Target, an RNA-binding protein of the FCB group: MRNSERKPEPEQINKILSKIVSSKALKKGIINVRIEDLWKKVMGENVGKYTQKVEYKNSTLYVYLSSSVLRSELSYGTDKIISLLNSEIGENTISKIIFT

Starting nanobody, numbered sequentially along the chain: QVQLQESGGGLVQPGGSLRLSCTASESISSFLFVGWYRQISGKERELVARIMIGSGITDYSDSVKGRFTITRDNTKNTVYLQMNSLKRGDTAVYYCNARGIIGRRAVNIWGQGTQVTVSS

Co-folded model of the target and the binder:
């Protein structure tokens, strides 16, 4: 008779981490680890192809793009992008996006 | 070269509805935005609605909010504009527009337009 704990499935681990991330004390660290993946999830693969780096600091998201055309196109819609990103985080963590 | 084909325009009475379609000759998943602009006679072309293909984020002009709905079907390479509660002021040529980046170049493609006439 097997009496060992089952290894959690990847989806269960993500659910547990998501609950922990909603803690105010942990959210900065988790966002820095997952920020680029969150950006690509929200914005789609075509934007992700031109994203060099994403950094979070002081309520501001810094997005480094390899295309000046993409930077221009995204700059006009940042409020809705912020809202969608914060919805995925579960809190109003991001207040501003800077494209560089 | 990517081409956009609009359809669904026509004559309708005030309060009526129309559904515009815009079909691309290639996959729309390669674009950043697809949307609809209109040109009212004697005026500059203005944004009506657009959708960011990757995220589904939509943007509407104030004059159509609550009456028009933009949707996408990536499997058919088509974007739709459902226009409800049409007013005489909605009479215009409606143009599909696709904006994006292909390789390292900007792409900005327009359809030929479809006439919408709201007449009492």

The site is mostly helical, with hydrophobic Met43, Val69, Leu70, Ile81 and Leu84 among polar Asn46, Glu73 and Lys80. The nanobody's CDR1 meets Asn46, Leu70 and Glu73, CDR2 reaches from Met43 to Lys80 and Leu84, and CDR3 covers Tyr50 and Val69. Nothing here is measured: structures and effects all come from structure prediction. Each design edits the best nanobody so far, the parent.

The first design makes G54Y and D59G in CDR2, where Gly54 grazes target Met43 and Gly44, and Asp59 forms a salt bridge with Lys80. Predicted affinity is lower, and no reliable pose emerges. Tyrosine may not fit so close to the target, and glycine forfeits the charge pair.

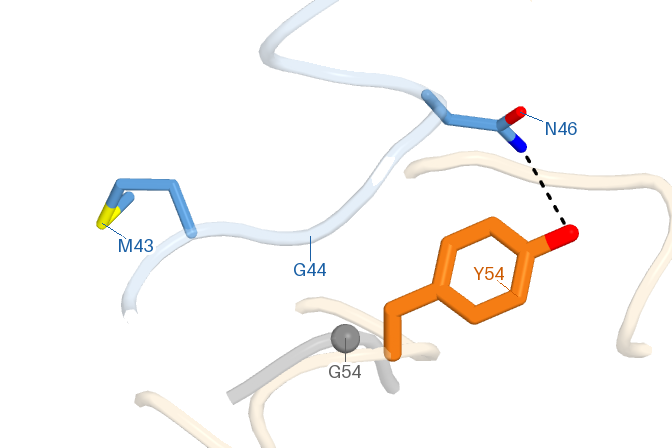
G54Y near target Met43, Gly44 and Asn46, with the old side chain gray, the new one orange and target residues blue. The close-ups each come from a single predicted structure, whose polar contacts are dashed; the text goes by what most predictions agree on, which may be fewer bonds.

F33V and M52L shorten two side chains: Phe33 in CDR1 lies against target Glu73, and Met52 in CDR2 against Met43 and Leu74. The calculation disfavors the pair and cannot place the nanobody with confidence. The branched replacements may lack the necessary reach.

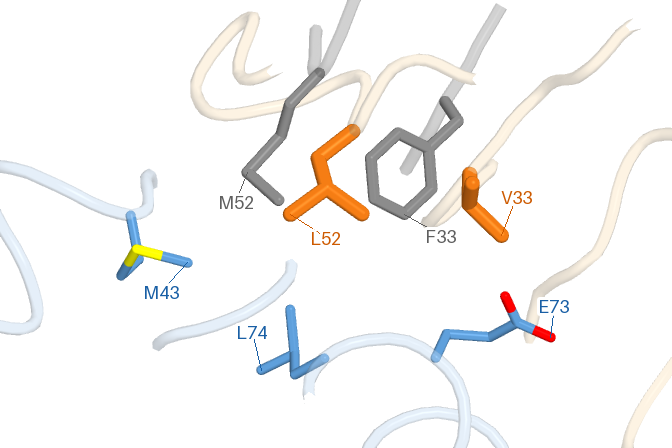
F33V and M52L with target Met43, Glu73 and Leu74.

Next come L32H and G103Y. Leu32 in CDR1 rests on target Leu70, while Gly103 in CDR3 brushes Tyr50. These edits are predicted to diminish binding, leaving the pose uncertain. Histidine is probably a poorer partner for Leu70, though the added tyrosine could also interfere.

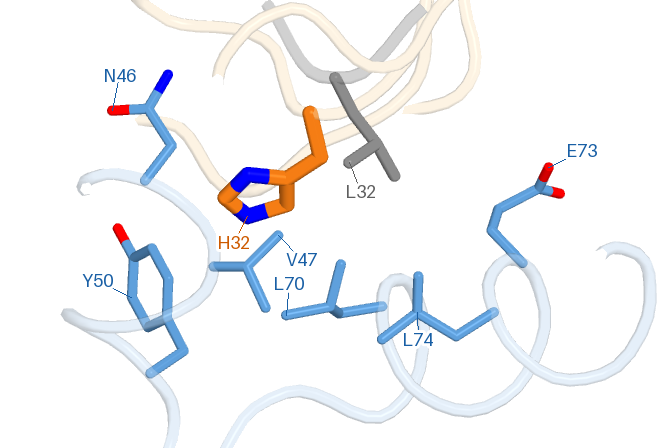
L32H among target Asn46, Leu70 and Glu73.

F31Y, D59Q and I101V span all three loops. Phe31 makes a backbone hydrogen bond to target Asn46, Asp59 pairs with Lys80, and Ile101 contacts Tyr50, Val69 and Leu70. Predicted affinity is much higher, and this becomes the parent. Val101 keeps Val69 and Leu70 and bonds through its backbone to Asn46, which binder residues 29 and 31 release. Gln59 lies against target Tyr76, and new backbone bonds join Ser55 to target Val42 and Gly103 to target Ser67. The smaller valine may let the nanobody settle closer, but no edit is isolated.

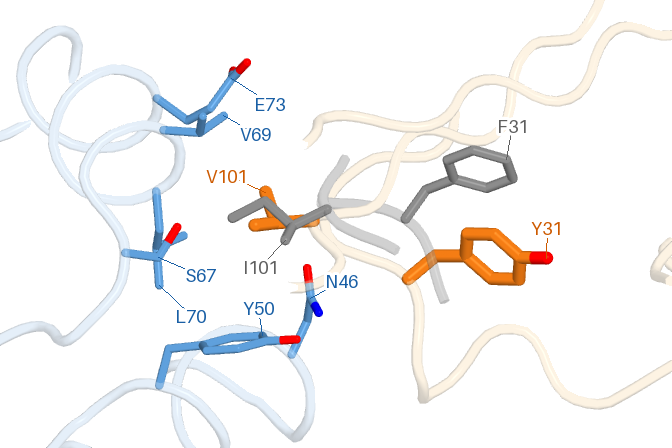
I101V and F31Y with target Asn46, Tyr50, Val69 and Leu70.

V101T and R104F alter that valine, seated on target Val69 and Leu70, and an arginine at the fringe of Ser67 and Val69. The calculation strongly disfavors them and finds no dependable pose. Threonine has valine's shape, but its hydroxyl is likely costly on a nonpolar patch; Phe104 may contribute.

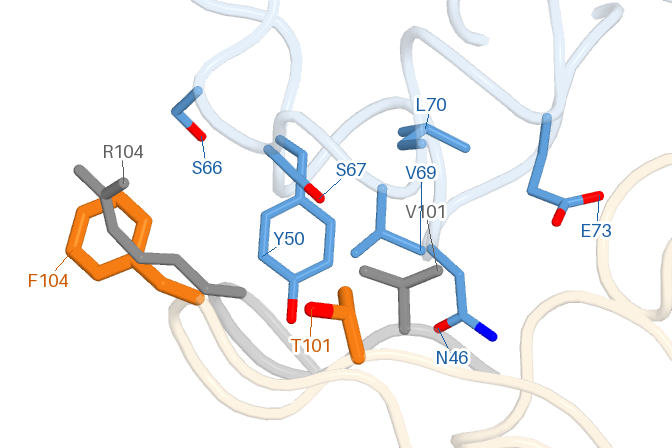
V101T and R104F near target Ser67, Val69 and Leu70.

With L32F and S55R, two residues grow. Leu32 now sits among target Asn46, Leu70 and Glu73, and Ser55 nestles against Val42, bonded backbone to backbone. Predicted affinity falls sharply, and the docking is unresolved. Either position may be too tight for the extra bulk.

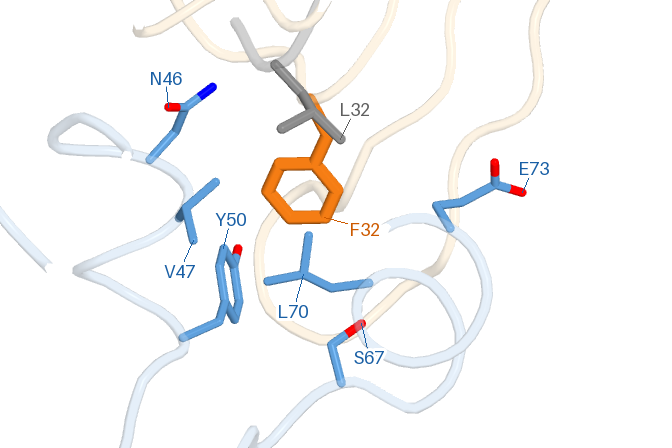
L32F beside target Asn46, Leu70 and Glu73.

Another design combines I57R, Q59D and V101F. Ile57 fits against target Lys80, Ile81 and Leu84, Gln59 against Tyr76, and Val101 against Val69 and Leu70. The trio is predicted to diminish binding greatly, with no credible pose. Arginine brings positive charge to a hydrophobic spot beside a lysine, and phenylalanine may crowd CDR3.

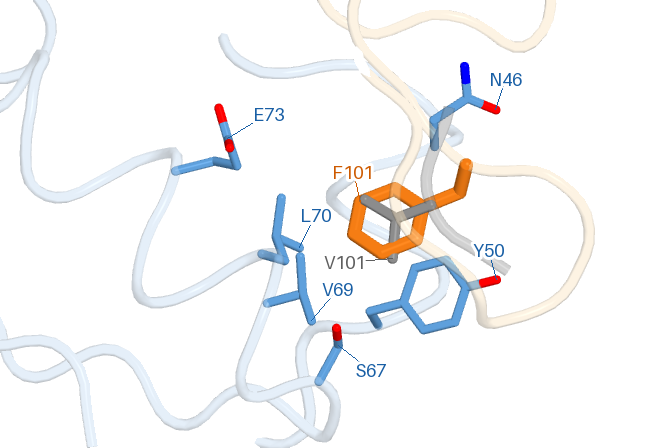
V101F with target Tyr50, Val69 and Leu70.

I57L and T58I change the same isoleucine and its neighbor Thr58, whose backbone bonds to target Lys80. Predicted affinity is far lower, and the model settles on no clear arrangement. Leucine is just as hydrophobic as isoleucine, so shape may matter at 57, unless losing the threonine is responsible.

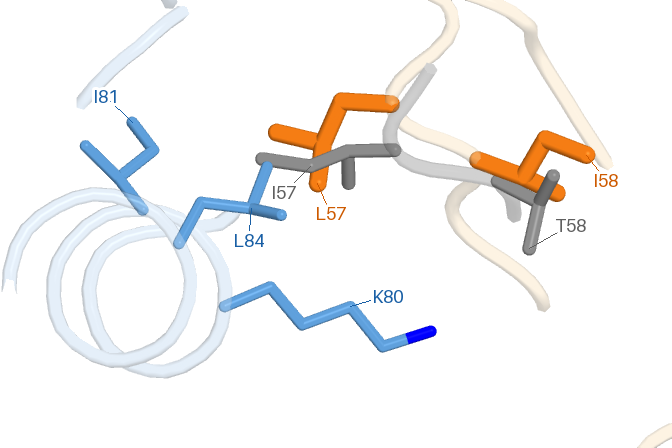
I57L and T58I with target Lys80, Ile81 and Leu84.

S55V and Q59I put branched hydrocarbons where Ser55 meets target Val42 and Gln59 meets Tyr76. This pair is heavily disfavored by the calculation, which yields no trustworthy pose. Valine could obstruct the close approach that the backbone bond at 55 requires.

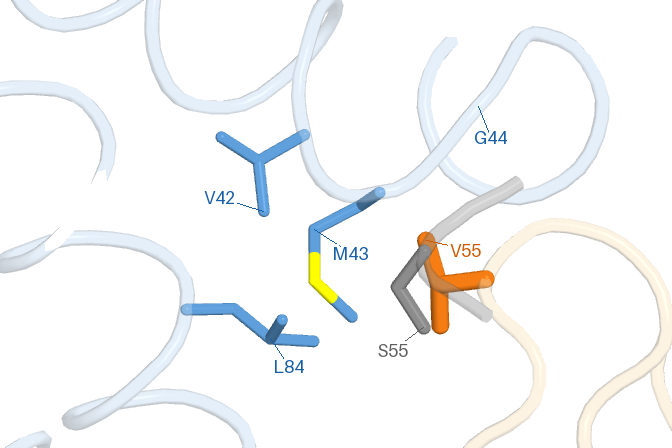
S55V near target Val42, Met43 and Gly44.

In CDR3, G100A and A106M enlarge residues that only skim target Asn46 and Val69, respectively. They are predicted to boost binding, and both are carried forward. Met106 reaches Val69 and Glu73, Phe33 gains contact with target Tyr76, and Ala100 remains marginal. Methionine may add buried surface, while alanine may stiffen the loop.

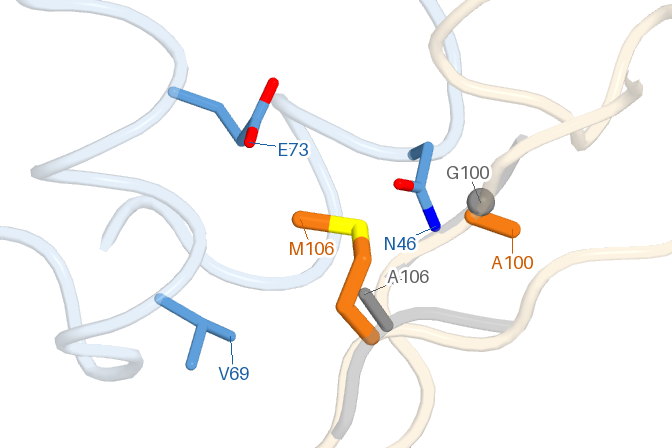
A106M and G100A with target Asn46, Val69 and Glu73.

V101M and M106T follow. Val101 bonds to target Asn46 and touches Tyr50, Val69 and Leu70, while Met106 covers Val69 and Glu73. Predicted affinity drops steeply. Met101 keeps the packing but loses the backbone bond, Thr106 scarcely reaches Val69, and Phe33 leaves Tyr76. A longer side chain at 101 may hold the backbone away from Asn46.

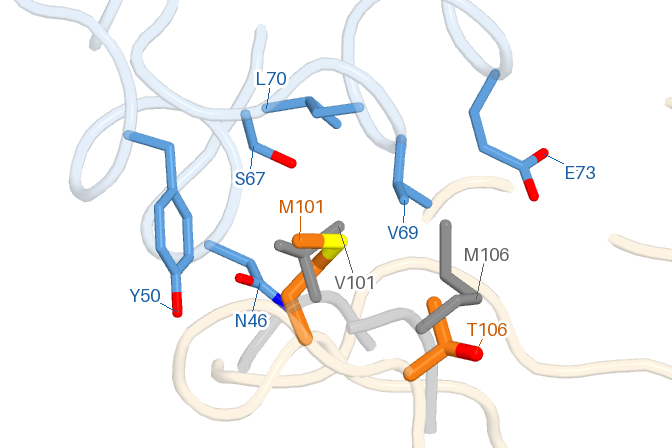
V101M and M106T with target Asn46, Tyr50, Val69 and Glu73.

F33W and Q59N replace two residues that both lean on target Tyr76. The calculation favors this design, making it the parent. Trp33 lies against Glu73 and hydrogen-bonds to it, Asn59 only grazes Lys80, and Met52 gives up target Leu74. The indole NH, a donor that phenylalanine lacks, plausibly explains the gain, though Q59N comes with it.

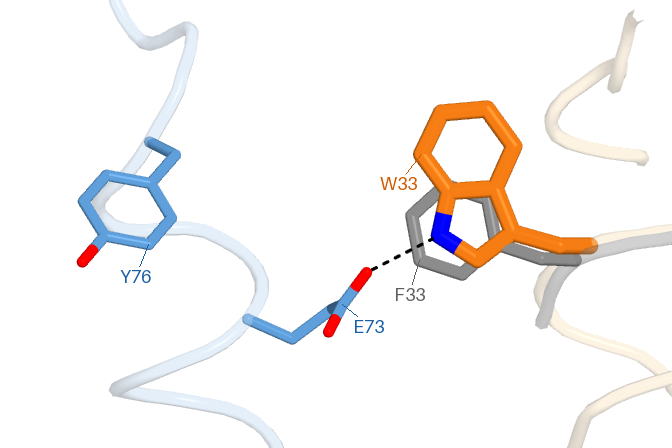
F33W with target Glu73 and Tyr76.

A100P and V101W sit side by side. Ala100 is just within reach of target Asn46; Val101 now makes backbone bonds to Asn46 and Tyr50 and contacts Tyr50 and Leu70. The edits are predicted to diminish binding substantially. Trp101 still packs there but makes neither bond, Pro100 has no lasting contact, and Ser55 slips from target Val42 to Met43. Bulk or a constrained loop seems to shift the whole nanobody.

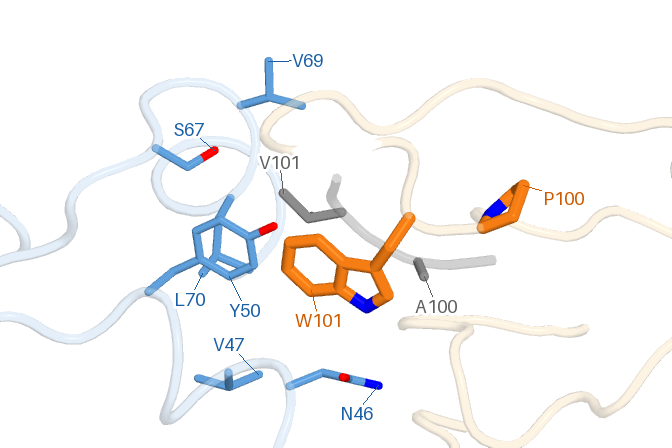
V101W and A100P with target Asn46, Tyr50 and Leu70.

Further along CDR3 are I102L and G103S. Ile102 brushes target Tyr50, and the Gly103 backbone bonds to Tyr50 and Ser67. Predicted affinity is essentially unchanged, so the parent stays. Both positions keep their contacts, probably because these depend little on side chains, although Leu32 loses Leu70 and Val101 its bond to Tyr50.

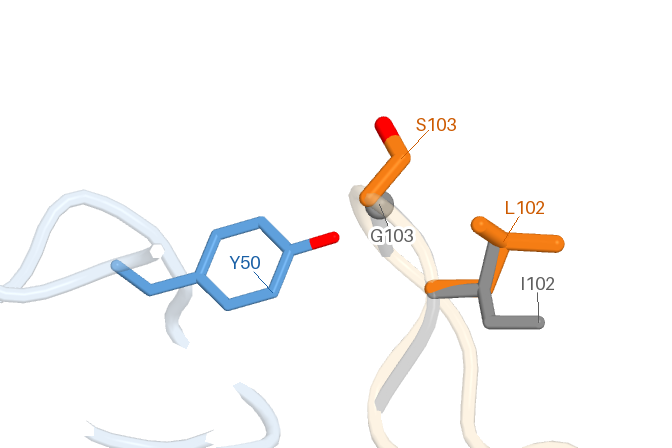
G103S and I102L beside target Tyr50.

L32K and A100V change the leucine lodged among target Asn46, Leu70 and Glu73 and the alanine at the edge of Asn46. The calculation strongly disfavors the result and offers no firm pose. Lysine might pair with Glu73, but burying its charge beside Leu70 probably costs more, and valine may crowd the loop.

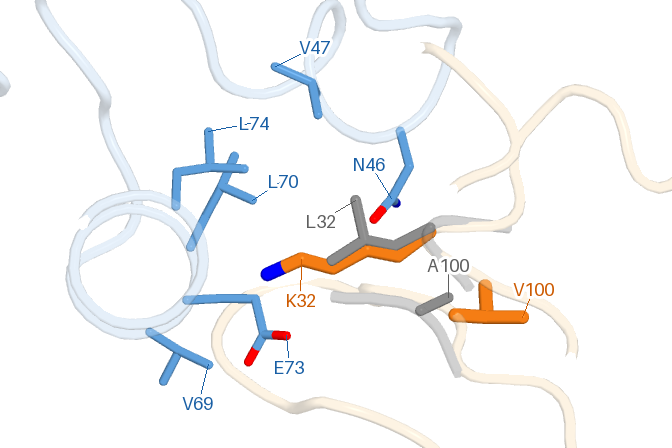
L32K and A100V laid onto the parent's pose, near target Asn46, Leu70 and Glu73.

L32Q, G54D and T58P involve that leucine, the glycine skimming target Val42, Met43 and Gly44, and the threonine bonded to Lys80. Predicted affinity is much lower, with no convincing placement. Each edit could hurt: glutamine is polar, aspartate adds charge close to the target, and proline restricts the backbone.

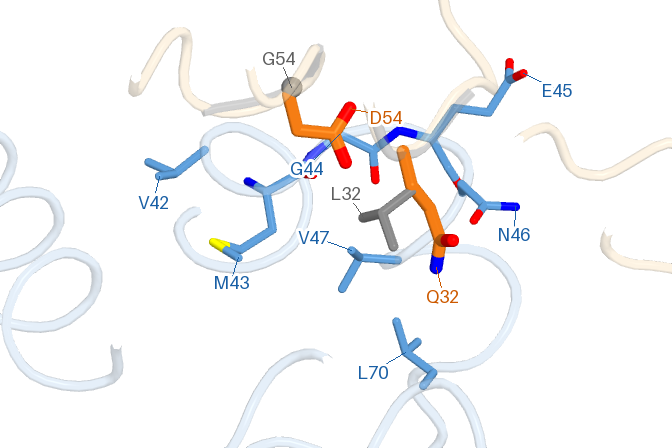
L32Q and G54D laid onto the parent's pose, near target Met43, Gly44, Asn46 and Leu70.

M106T and N108Q replace the methionine on target Val69 and Glu73 and an asparagine with no persistent target contact. The calculation is about indifferent, and the parent is kept. Thr106 makes only glancing contact, Gln108 nothing steady, and Val101 loses its bond to Tyr50. Methionine therefore seems dispensable, which points to V101M as the likelier cause of the earlier drop with M106T.

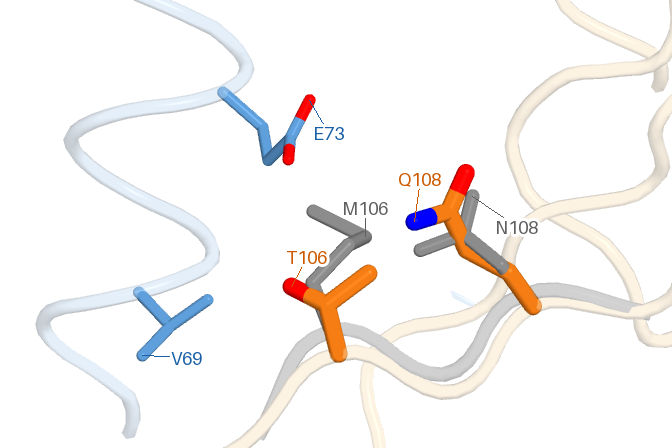
M106T and N108Q with target Val69 and Glu73.

The best design overall carries F31Y, F33W, D59N, G100A, I101V and A106M, with a confidently modelled interface and much higher predicted affinity than the start: QVQLQESGGGLVQPGGSLRLSCTASESISSYLWVGWYRQISGKERELVARIMIGSGITNYSDSVKGRFTITRDNTKNTVYLQMNSLKRGDTAVYYCNARAVIGRRMVNIWGQGTQVTVSS

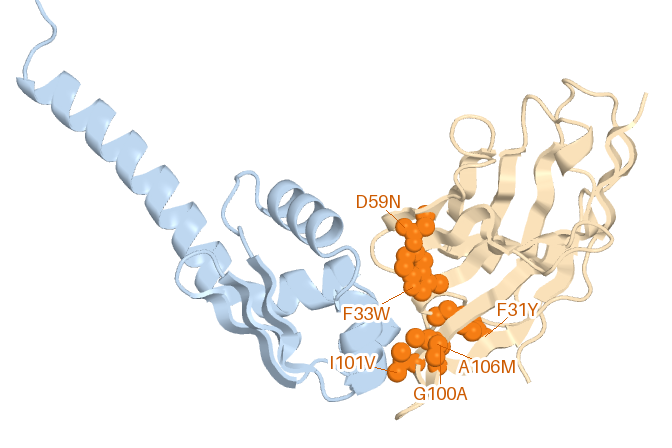
The final complex, with the target pale blue, the binder pale orange and side chains that differ from the start as orange spheres.

For this target, the predictions favor compact hydrophobic side chains that let the binder's backbone come close, although edits made in groups leave individual assignments tentative. Binder Leu32 and Val101 cover target Leu70, Met52 covers Met43, and Ile57 fits against Lys80, Ile81 and Leu84. Target Glu73 takes a hydrogen bond from Trp33 and a salt bridge from the binder's Arg50. Backbone bonds run from Ser55 to target Val42, Thr58 to Lys80, Val101 to Asn46 and Tyr50, and Gly103 to Tyr50 and Ser67.

The predictions also favor small residues at binder positions 54, 55 and 100 and a neutral amide at 59, while 102, 103, 106 and 108 tolerate modest changes. They argue against polar or aromatic replacements at 32, anything larger or more polar than valine at 101, and disturbing Ile57 and Thr58.